# Shaping a minibinder against an Apioideae transmembrane protein

The target is a transmembrane protein from Apioideae, or possibly one domain of it: MASFHSHLLTVLLVSSFYFCTLGSLDSLLEIYGLPRGLFPQNVKSYSLDQDNILKIELEAPCLVMFETYVFYEKVVRANLTERKLLGVKGLSNKELFIWLPVNAVVVNYPTAGVVMFDITVANKTIPLSHFEKPPSCRSEGQMPLKPREGGSGVWI

The starting design is a minibinder of 67 residues: MNDFPFSKEAFEFLDRQREEYEREFEERRRELEEEYGDPEAAQELAEDFQRDSEEFDRRKREFYRNQ

Structure prediction before any mutation:
Amino acid sequence: MASFHSHLLTVLLVSSFYFCTLGSLDSLLEIYGLPRGLFPQNVKSYSLDQDNILKIELEAPCLVMFETYVFYEKVVRANLTERKLLGVKGLSNKELFIWLPVNAVVVNYPTAGVVMFDITVANKTIPLSHFEKPPSCRSEGQMPLKPREGGSGVWI
Amino acid sequence: MNDFPFSKEAFEFLDRQREEYEREFEERRRELEEEYGDPEAAQELAEDFQRDSEEFDRRKREFYRNQ
């Protein structure tokens, strides 16, 4: 009687532990074949819903240099799939004098070793080595101009 | 760089955006100089805009030369 209940409690505790081991954003990205440096250091929280919509909340908007400037709004949303972010909202890439919305991010496309950014008018590729670790955000007062909140092709 | 070549439609889109961007650039440049009192930041903004605009024009000339 007591020995059986003791083993049952042990099994229940172990099961509860497994249920509570949901990982970090880095672990989630790794499972989907995405580099952990795809998002900056200032991620506040994330969620993944039953439709695989990834929502990432940053502490503040973030400007990063990955050979070209990429701007992260405070909230970034995308459909998370194997090696891809689709239907992206909240990312912009500076192409010359203008900011263009990023619609998708695809790892190892069109060739191995790059990350492709779909910016509507073109596809921009950046070597995968730039995404090995979460980048630091540049200060808000730095050049170049940043897109306005929630927009594209405009600046703050 | 591993740049994807711009299509004709991309050049036309960027030309239209440059006109809107020039108005916003002038507003920001003036704000930096007058409201923030930072003429060096305003000058850096102007130099960056000029550099990017010249590069865009260079790429556009090369594209239409090859038509």
């Amino acid at each position: 009687m007591a020995s059986f209940h003791s083993h049952l409690l042990t099994v229940l505790l172990v099961s509860s532990f497994y249920f509570c081991t949901l990982g970090s954003l880095d672990s989630l990205l790794e499972i989907y074949g995405l580099p952990r440096g795809l998002f900056p250091q200032n991620v506040k929280s994330y969620s993944l819903d039953q439709d695989n919509i990834l929502k990432i909340e940053l502490e503040a908007p973030c400007l990063v240099m990955f050979e070209t400037y990429v701007f992260y709004e405070k909230v970034v949303r995308a459909n998370l799939t194997e090696r891809k972010l689709l239907g992206v909202k909240g990312l912009s890439n500076k192409e010359l004098f203008i900011w263009l919305p990023v619609n998708a991010v695809v790892v190892n496309y069109p060739t191995a070793g790059v990350v492709m950014f779909d910016i509507t008018v073109a596809n921009k590729t950046i070597p995968l080595s730039h995404f090995e670790k979460p980048p630091s955000c540049r200060s808000e007062g730095q050049m170049p101009l940043k897109p306005r909140e929630g927009g594209s092709g405009v600046w703050i | 760089m591993n740049d994807f070549p711009f299509s004709k439609e991309a050049f036309e889109f960027l030309d239209r955006q440059r006109e809107e961007y020039e108005r916003e650039f002038e507003e920001r440049r003036r704000e930096l100089e007058e409201e923030y009192g930072d003429p060096e930041a305003a000058q850096e903004l102007a130099e960056d805009f000029q550099r990017d605009s010249e590069e865009f024009d260079r790429r556009k000339r090369e594209f239409y030369r090859n038509q």

The site on the target combines strands and loops. One stretch runs from Lys94 and Glu95 through the hydrophobic Leu96, Phe97, Ile98 and Leu100. Others span Val121 to Pro127 and Leu145 to Ile156, with Glu67, Thr68 and Pro110 completing the surface. The binder has an N-terminal loop and two helices. Every binder residue discussed is numbered below 60, and every target residue above it.

All structures and effects here are predicted, and none is measured. Each trial modifies the best design so far, called the parent, and is compared with it.

## The helical faces

Trial 1 is F13V/Q17E/A41S. In simulations of the complex, this variant is predicted to bind about as favorably as the parent, which is retained. The replacements shrink an aromatic side chain and add a charge on helix 1, and add a hydroxyl on helix 2. Neither design can be placed reliably on the target, so there are no contacts to compare.

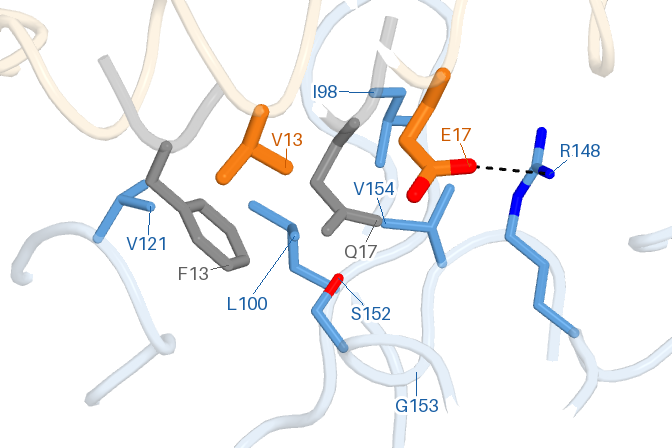
Q17E and F13V with target Ile98, Leu100, Val121 and Val154; in close-ups, old side chains are gray, new ones orange and target residues blue. These views use one predicted model apiece and draw its polar contacts as dashes; some don't hold up in repeat predictions, and the text doesn't count them.

Trial 2 is L14M/R28K. Predicted affinity is greatly improved, and the variant becomes the parent. The binder now has a well-defined placement, with both new residues on helix 1: Met14 lies against target Leu96, Phe97 and Ile98, and Lys28 against Leu145 and Ile156. Flexible, unbranched methionine may fit the hydrophobic patch better than leucine, while lysine's hydrocarbon stem can also make nonpolar contacts. Neither replacement can be credited alone.

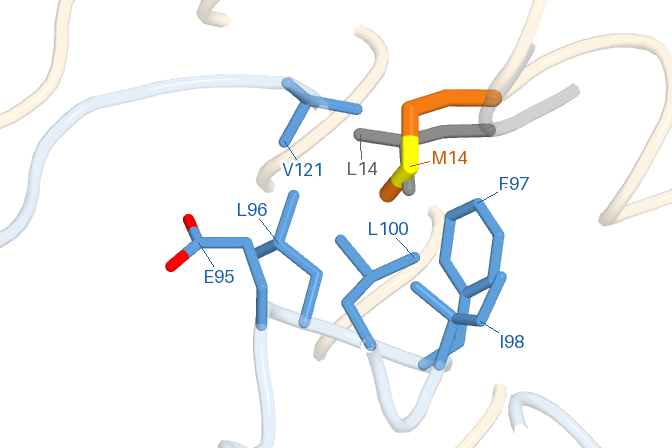
L14M with target Leu96, Phe97 and Ile98.

Trial 3, L45M/D52N on helix 2, is predicted to leave binding essentially unchanged, so the parent stays. Met45 gives up leucine's contact with target Leu145. Asn52 remains against Leu96 and Phe97, but exchanges aspartate's salt bridge to Lys94 for a hydrogen bond to the Leu96 backbone. Binder Asp48 pairs with Lys94 instead, which may compensate.

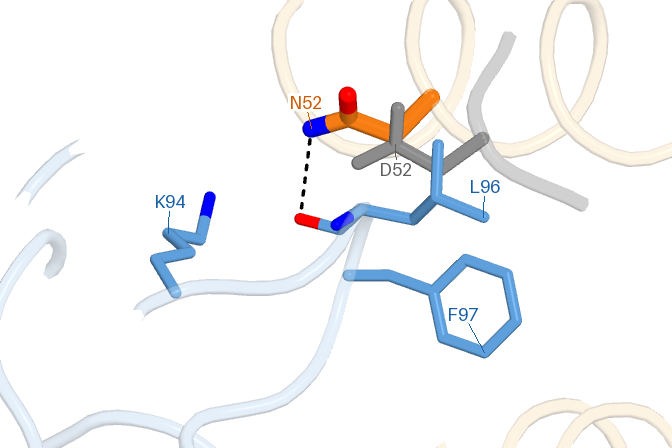
D52N with target Lys94, Leu96 and Phe97.

Trial 4 is F6L/Q17Y. The computed verdict is reduced binding, and the pair is dropped. In the binder's loop, Phe6 touches target Glu95, Leu96, Val121 and Ala122, whereas Leu6 finds no lasting contact. Tyr17 meets Ile98, as glutamine does. The binder also shifts, bringing its Phe4 to Ala122 and taking its Phe13 off Leu100. Losing the ring that spans two target segments is a plausible cause.

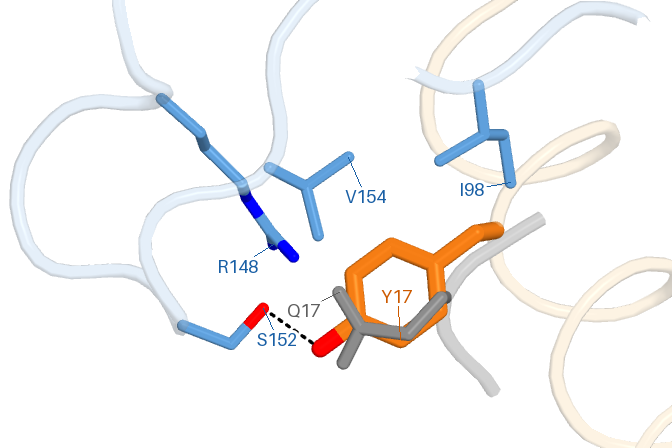
Q17Y with target Ile98, Ser152 and Val154.

Trial 5, F13W/E55R, decreases the binder's predicted affinity and is not kept. On helix 1, Trp13 adds target Ile98 to phenylalanine's contacts with Leu100 and Val121. On helix 2, Arg55 only grazes Leu96, against which glutamate rests in the parent. The binder's placement shifts, so the larger ring or the reversed charge may disturb the wider fit.

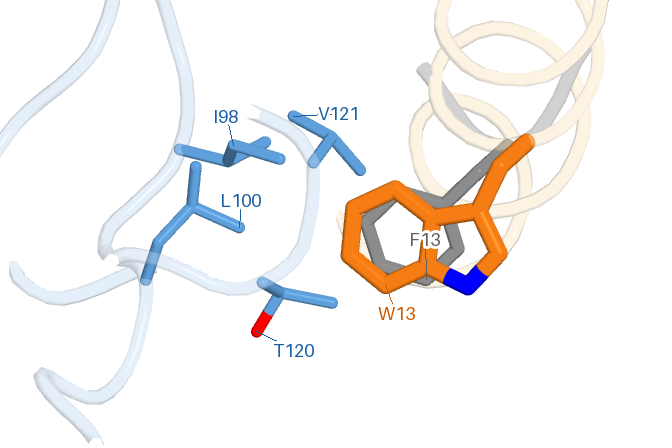
F13W with target Ile98, Leu100 and Val121.

Trial 6 is Y21A/E24V/S53L. In simulations, the variant is predicted to bind more favorably than the parent, and it takes the parent's place. Ala21 keeps target Phe97 but surrenders tyrosine's contacts with Ile98, Gly153 and Trp155, and its hydrogen bonds to the Gly153 and Val154 backbone. Val24 settles against Ile156, whereas glutamate only brushes Val154 and Trp155. On helix 2, Leu53 turns serine's marginal contact with Phe97 into real packing.

Elsewhere, binder Glu20 reaches Val154, Lys28 bonds to the Lys146 backbone and Glu31 pairs with Arg148, while Phe6 leaves Ala122. The new nonpolar side chains suit their hydrophobic neighbors, and removing tyrosine may let helix 1 sit differently, but these contributions are not separated.

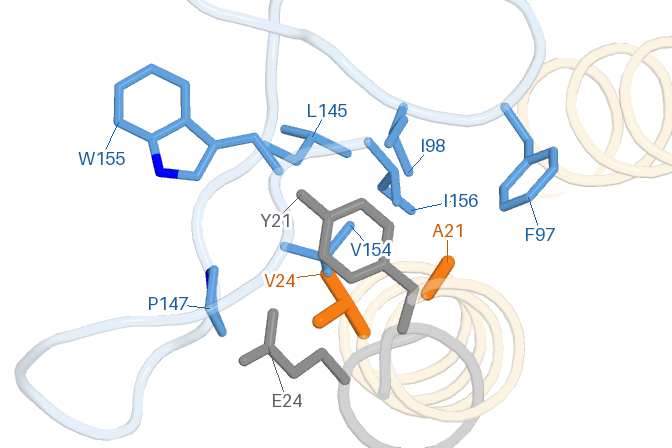
Y21A and E24V with target Phe97, Val154, Trp155 and Ile156.

Trial 7 is F4Y/A21V/D52F. Predicted affinity is greatly reduced, and the parent stands. There, Phe4 touches target Asn123, Ala21 touches Phe97, and Asp52 pairs with Lys94 beside Leu96 and Phe97. The variant has no reliable placement, so its contacts cannot identify a cause. All three side chains grow, making crowding one possibility.

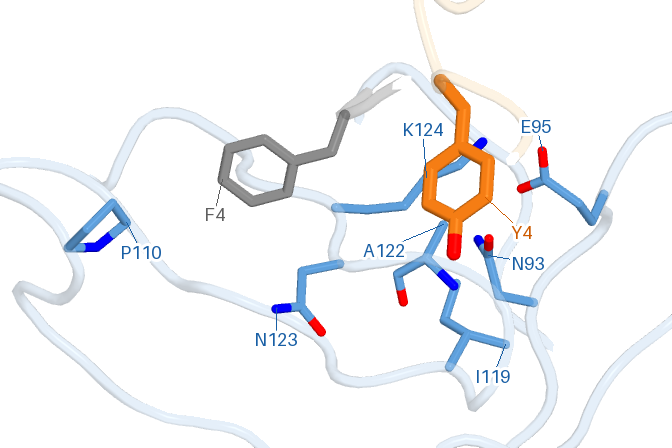
F4Y, laid onto the parent's pose, with target Pro110, Ala122 and Asn123.

Trial 8, K28G/D48E, weakens modelled binding and is set aside. Gly28 loses lysine's contact with target Leu145 and its hydrogen bond to Lys146, while Glu48, replacing an aspartate with no stable contact, only skims Lys94 and Leu145. Binder Met14 gains Leu96, but Glu20, Phe25 and Glu31 let go of Val154, Ile156 and Arg148, respectively. Glycine lacks a side chain and favors helices poorly, so it may loosen this part of helix 1.

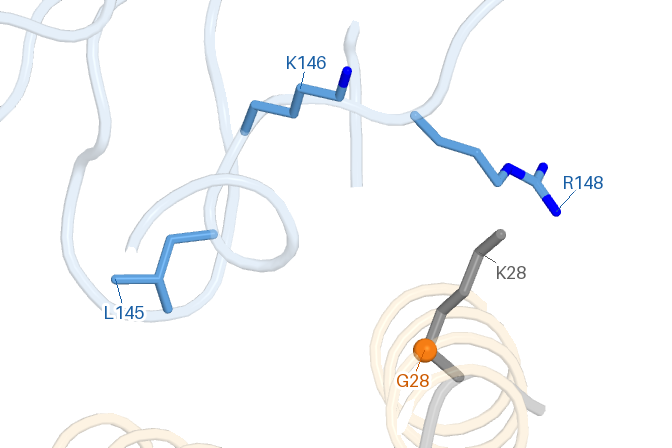
K28G with target Leu145, Lys146 and Arg148.

## The N-terminal loop

Trial 9 is N2F/D3I. The computed verdict is improved binding, and both replacements enter the parent. Where Asn2 scarcely reaches target Thr125, Phe2 forms a backbone-to-backbone hydrogen bond with it. Ile3 sacrifices aspartate's salt bridge to Lys124, but still lies against that residue and adds Glu95 and Ala122.

Binder Met1 now bonds through its backbone to Glu67 and touches Thr68 and Lys124. Meanwhile, Lys28 loses its bond to Lys146, and Glu31 and Glu35 their salt bridges to Arg148. Seating the loop along the target strand appears to outweigh these losses.

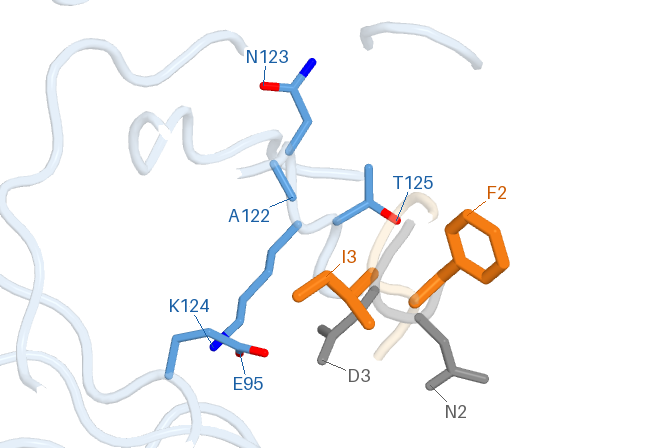
D3I and N2F with target Glu95, Ala122, Lys124 and Thr125.

Trial 10, I3N/F6L, lowers the binder's expected affinity and is discarded. Polar Asn3 holds none of isoleucine's contacts. Leu6 barely reaches target Glu95 and Leu96 and lacks phenylalanine's contacts with Val121 and Ala122. Binder Met1 also loses Glu67, Thr68 and Lys124, although Met14 gains Glu95. This suggests that nonpolar packing at positions 3 and 6 helps hold the loop down.

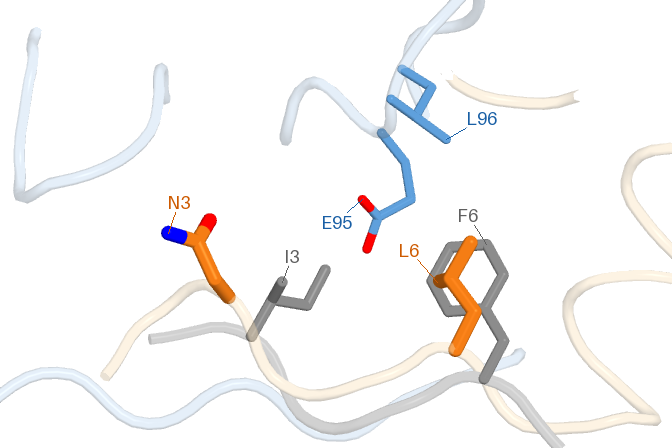
F6L and I3N with target Glu95 and Leu96, the parent laid onto the variant's pose.

## Helix 2 and the loop

Trial 11 is E55L/F56R. In simulations, this variant is predicted to bind far less favorably than the parent, which remains in place. The parent's Glu55 rests on target Leu96, and its Phe56 on Leu96 and Phe97, while the variant adopts no dependable position. Putting charged arginine against that hydrophobic pair is a likely penalty, though Leu55 may contribute.

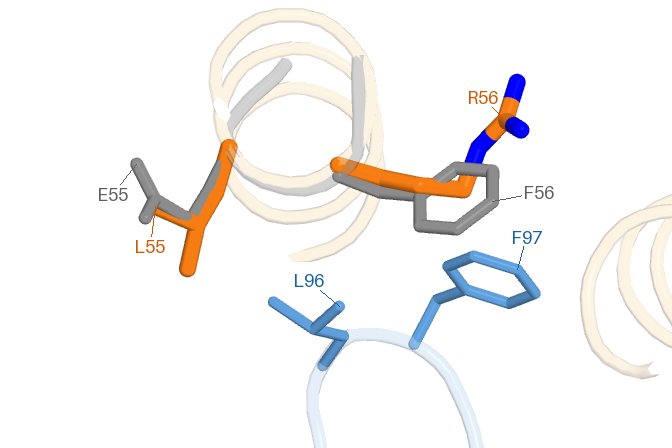
F56R and E55L, laid onto the parent's pose, with target Leu96 and Phe97.

Trial 12 is F2Q/F4M. Predicted affinity is about the same, so the parent is kept. Gln2 preserves the backbone hydrogen bond with target Thr125. Met4 preserves both the backbone bond and the packing with Asn123, losing only Pro110. Neither ring seems essential as long as the main chains stay paired.

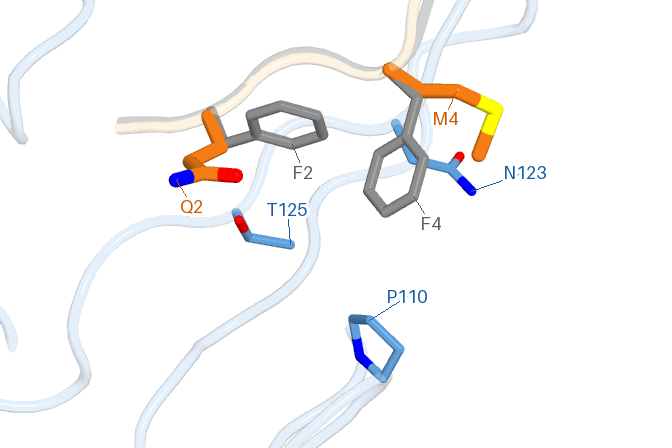
F4M and F2Q with target Pro110, Asn123 and Thr125.

Trial 13, D52A/L53I, leaves modelled binding about level and is not adopted. Ala52 still touches target Leu96 and Phe97 without the salt bridge to Lys94, and Ile53 meets Phe97 as leucine does. Binder Phe13 gains Thr120, Glu20 and Lys28 gain hydrogen bonds to Ser152 and Lys146, and Met1 leaves Lys124. The salt bridge appears dispensable, or at least readily offset.

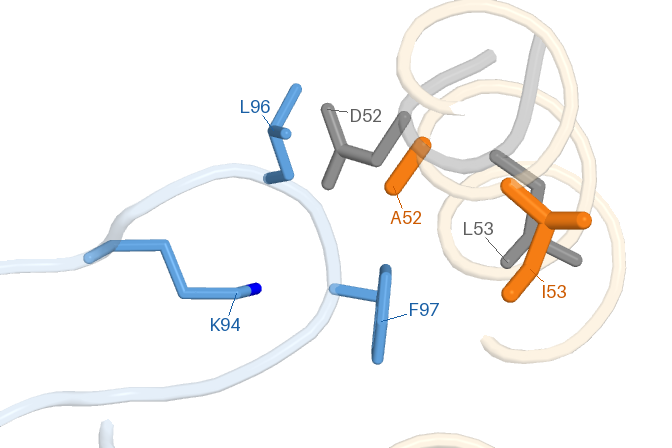
D52A and L53I with target Lys94, Leu96 and Phe97.

Trial 14 is F4L/F56L/R59Q. The computed verdict is sharply reduced binding, and the parent stays. Leu4 touches target Asn123 but loses the backbone bond and the Pro110 contact. Leu56 keeps phenylalanine's partners, Leu96 and Phe97. Gln59 lacks arginine's salt bridge to Glu95 and only brushes Leu96. Binder Met1 also loses its bond to Glu67, Met14 leaves Val121, and Arg18 leaves Phe97. Loosening the loop and helix 2 together may explain the size of the drop.

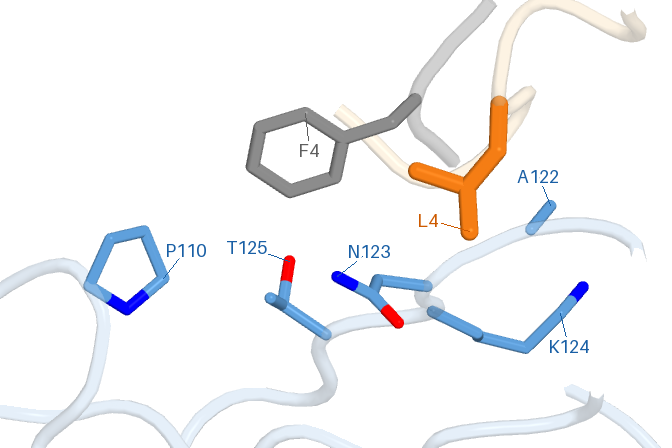
F4L with target Pro110, Ala122 and Asn123.

## The N-terminus and helix 1

Trial 15, M1G/F4N, decreases predicted affinity and is not carried forward. Gly1 retains the backbone hydrogen bond to target Glu67, but cannot reproduce methionine's packing against Glu67, Thr68 and Lys124. Asn4 loses Pro110 and the backbone bond with Asn123, which it now hardly touches. Binder Glu20, Lys28 and Glu35 gain polar contacts, while Met14 loses Leu96 and Val121. The gains apparently cannot repay the lost packing and main-chain pairing.

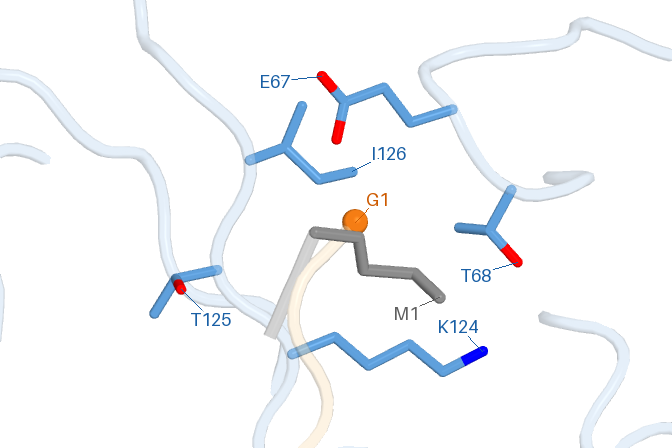
M1G with target Glu67, Thr68 and Lys124.

Trial 16, F2S/M14L/K28R, is predicted to weaken binding, and the parent is retained. Ser2 keeps the backbone pairing with target Thr125 and adds another hydrogen bond to it, while Arg28 touches Leu145 as lysine does. Leu14 holds Phe97 and Ile98 but loses methionine's contacts with Leu96 and Val121, and binder Met1 leaves Lys124. Leucine's shorter reach is a reasonable explanation, consistent with trial 2, although position 14 never changes alone.

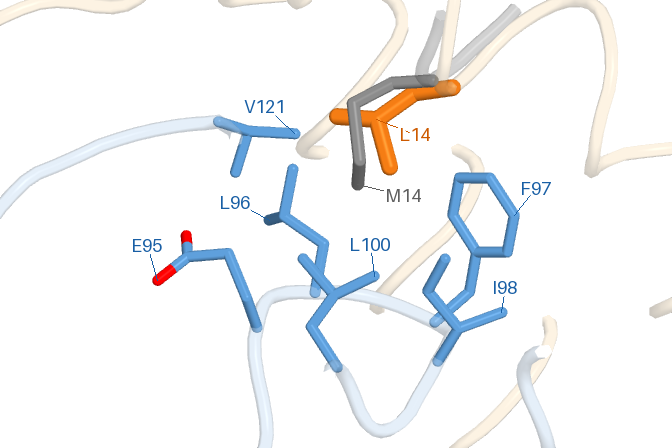
M14L with target Leu96, Phe97, Ile98 and Val121.

## The whole interface

The best design comes from trial 9 and carries N2F/D3I/L14M/Y21A/E24V/R28K/S53L. It has a confidently modelled interface and is predicted to bind far better than the starting design.

Its sequence is: MFIFPFSKEAFEFMDRQREEAERVFEEKRRELEEEYGDPEAAQELAEDFQRDLEEFDRRKREFYRNQ

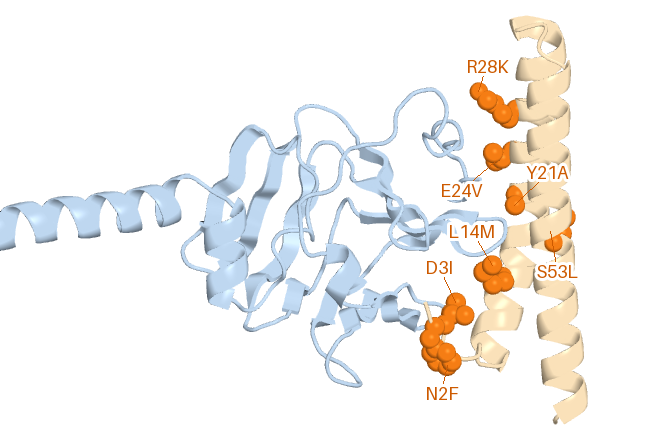
The final complex, with the target pale blue, the binder pale orange and side chains that differ from the start as orange spheres.

The predictions favor a binder that surrounds target Leu96, Phe97 and Ile98 with nonpolar surface from both helices: flexible methionine at 14, small alanine at 21, leucine or isoleucine at 53, and phenylalanine at 49 and 56. Binder Val24, Phe25 and Lys28 extend the packing to target Ile156 and Leu145. At the edge of the patch, binder Arg59 pairs with Glu95, whereas the charge at 52 appears optional.

They also favor a loop paired by its backbone with target Asn123 and Thr125, supported by hydrophobic Met1, Ile3 and Phe6 and by phenylalanine or methionine at 4. Position 2 accepts glutamine as well as phenylalanine.

The predictions disfavor variants with smaller or more polar side chains at 1, 3 and 6, with tyrosine, leucine or asparagine at 4, with glycine at 28, or with arginine at 55 or 56. Added bulk at 13, 21 or 52 also calls for caution. Because every trial combines replacements, each of these preferences remains an inference.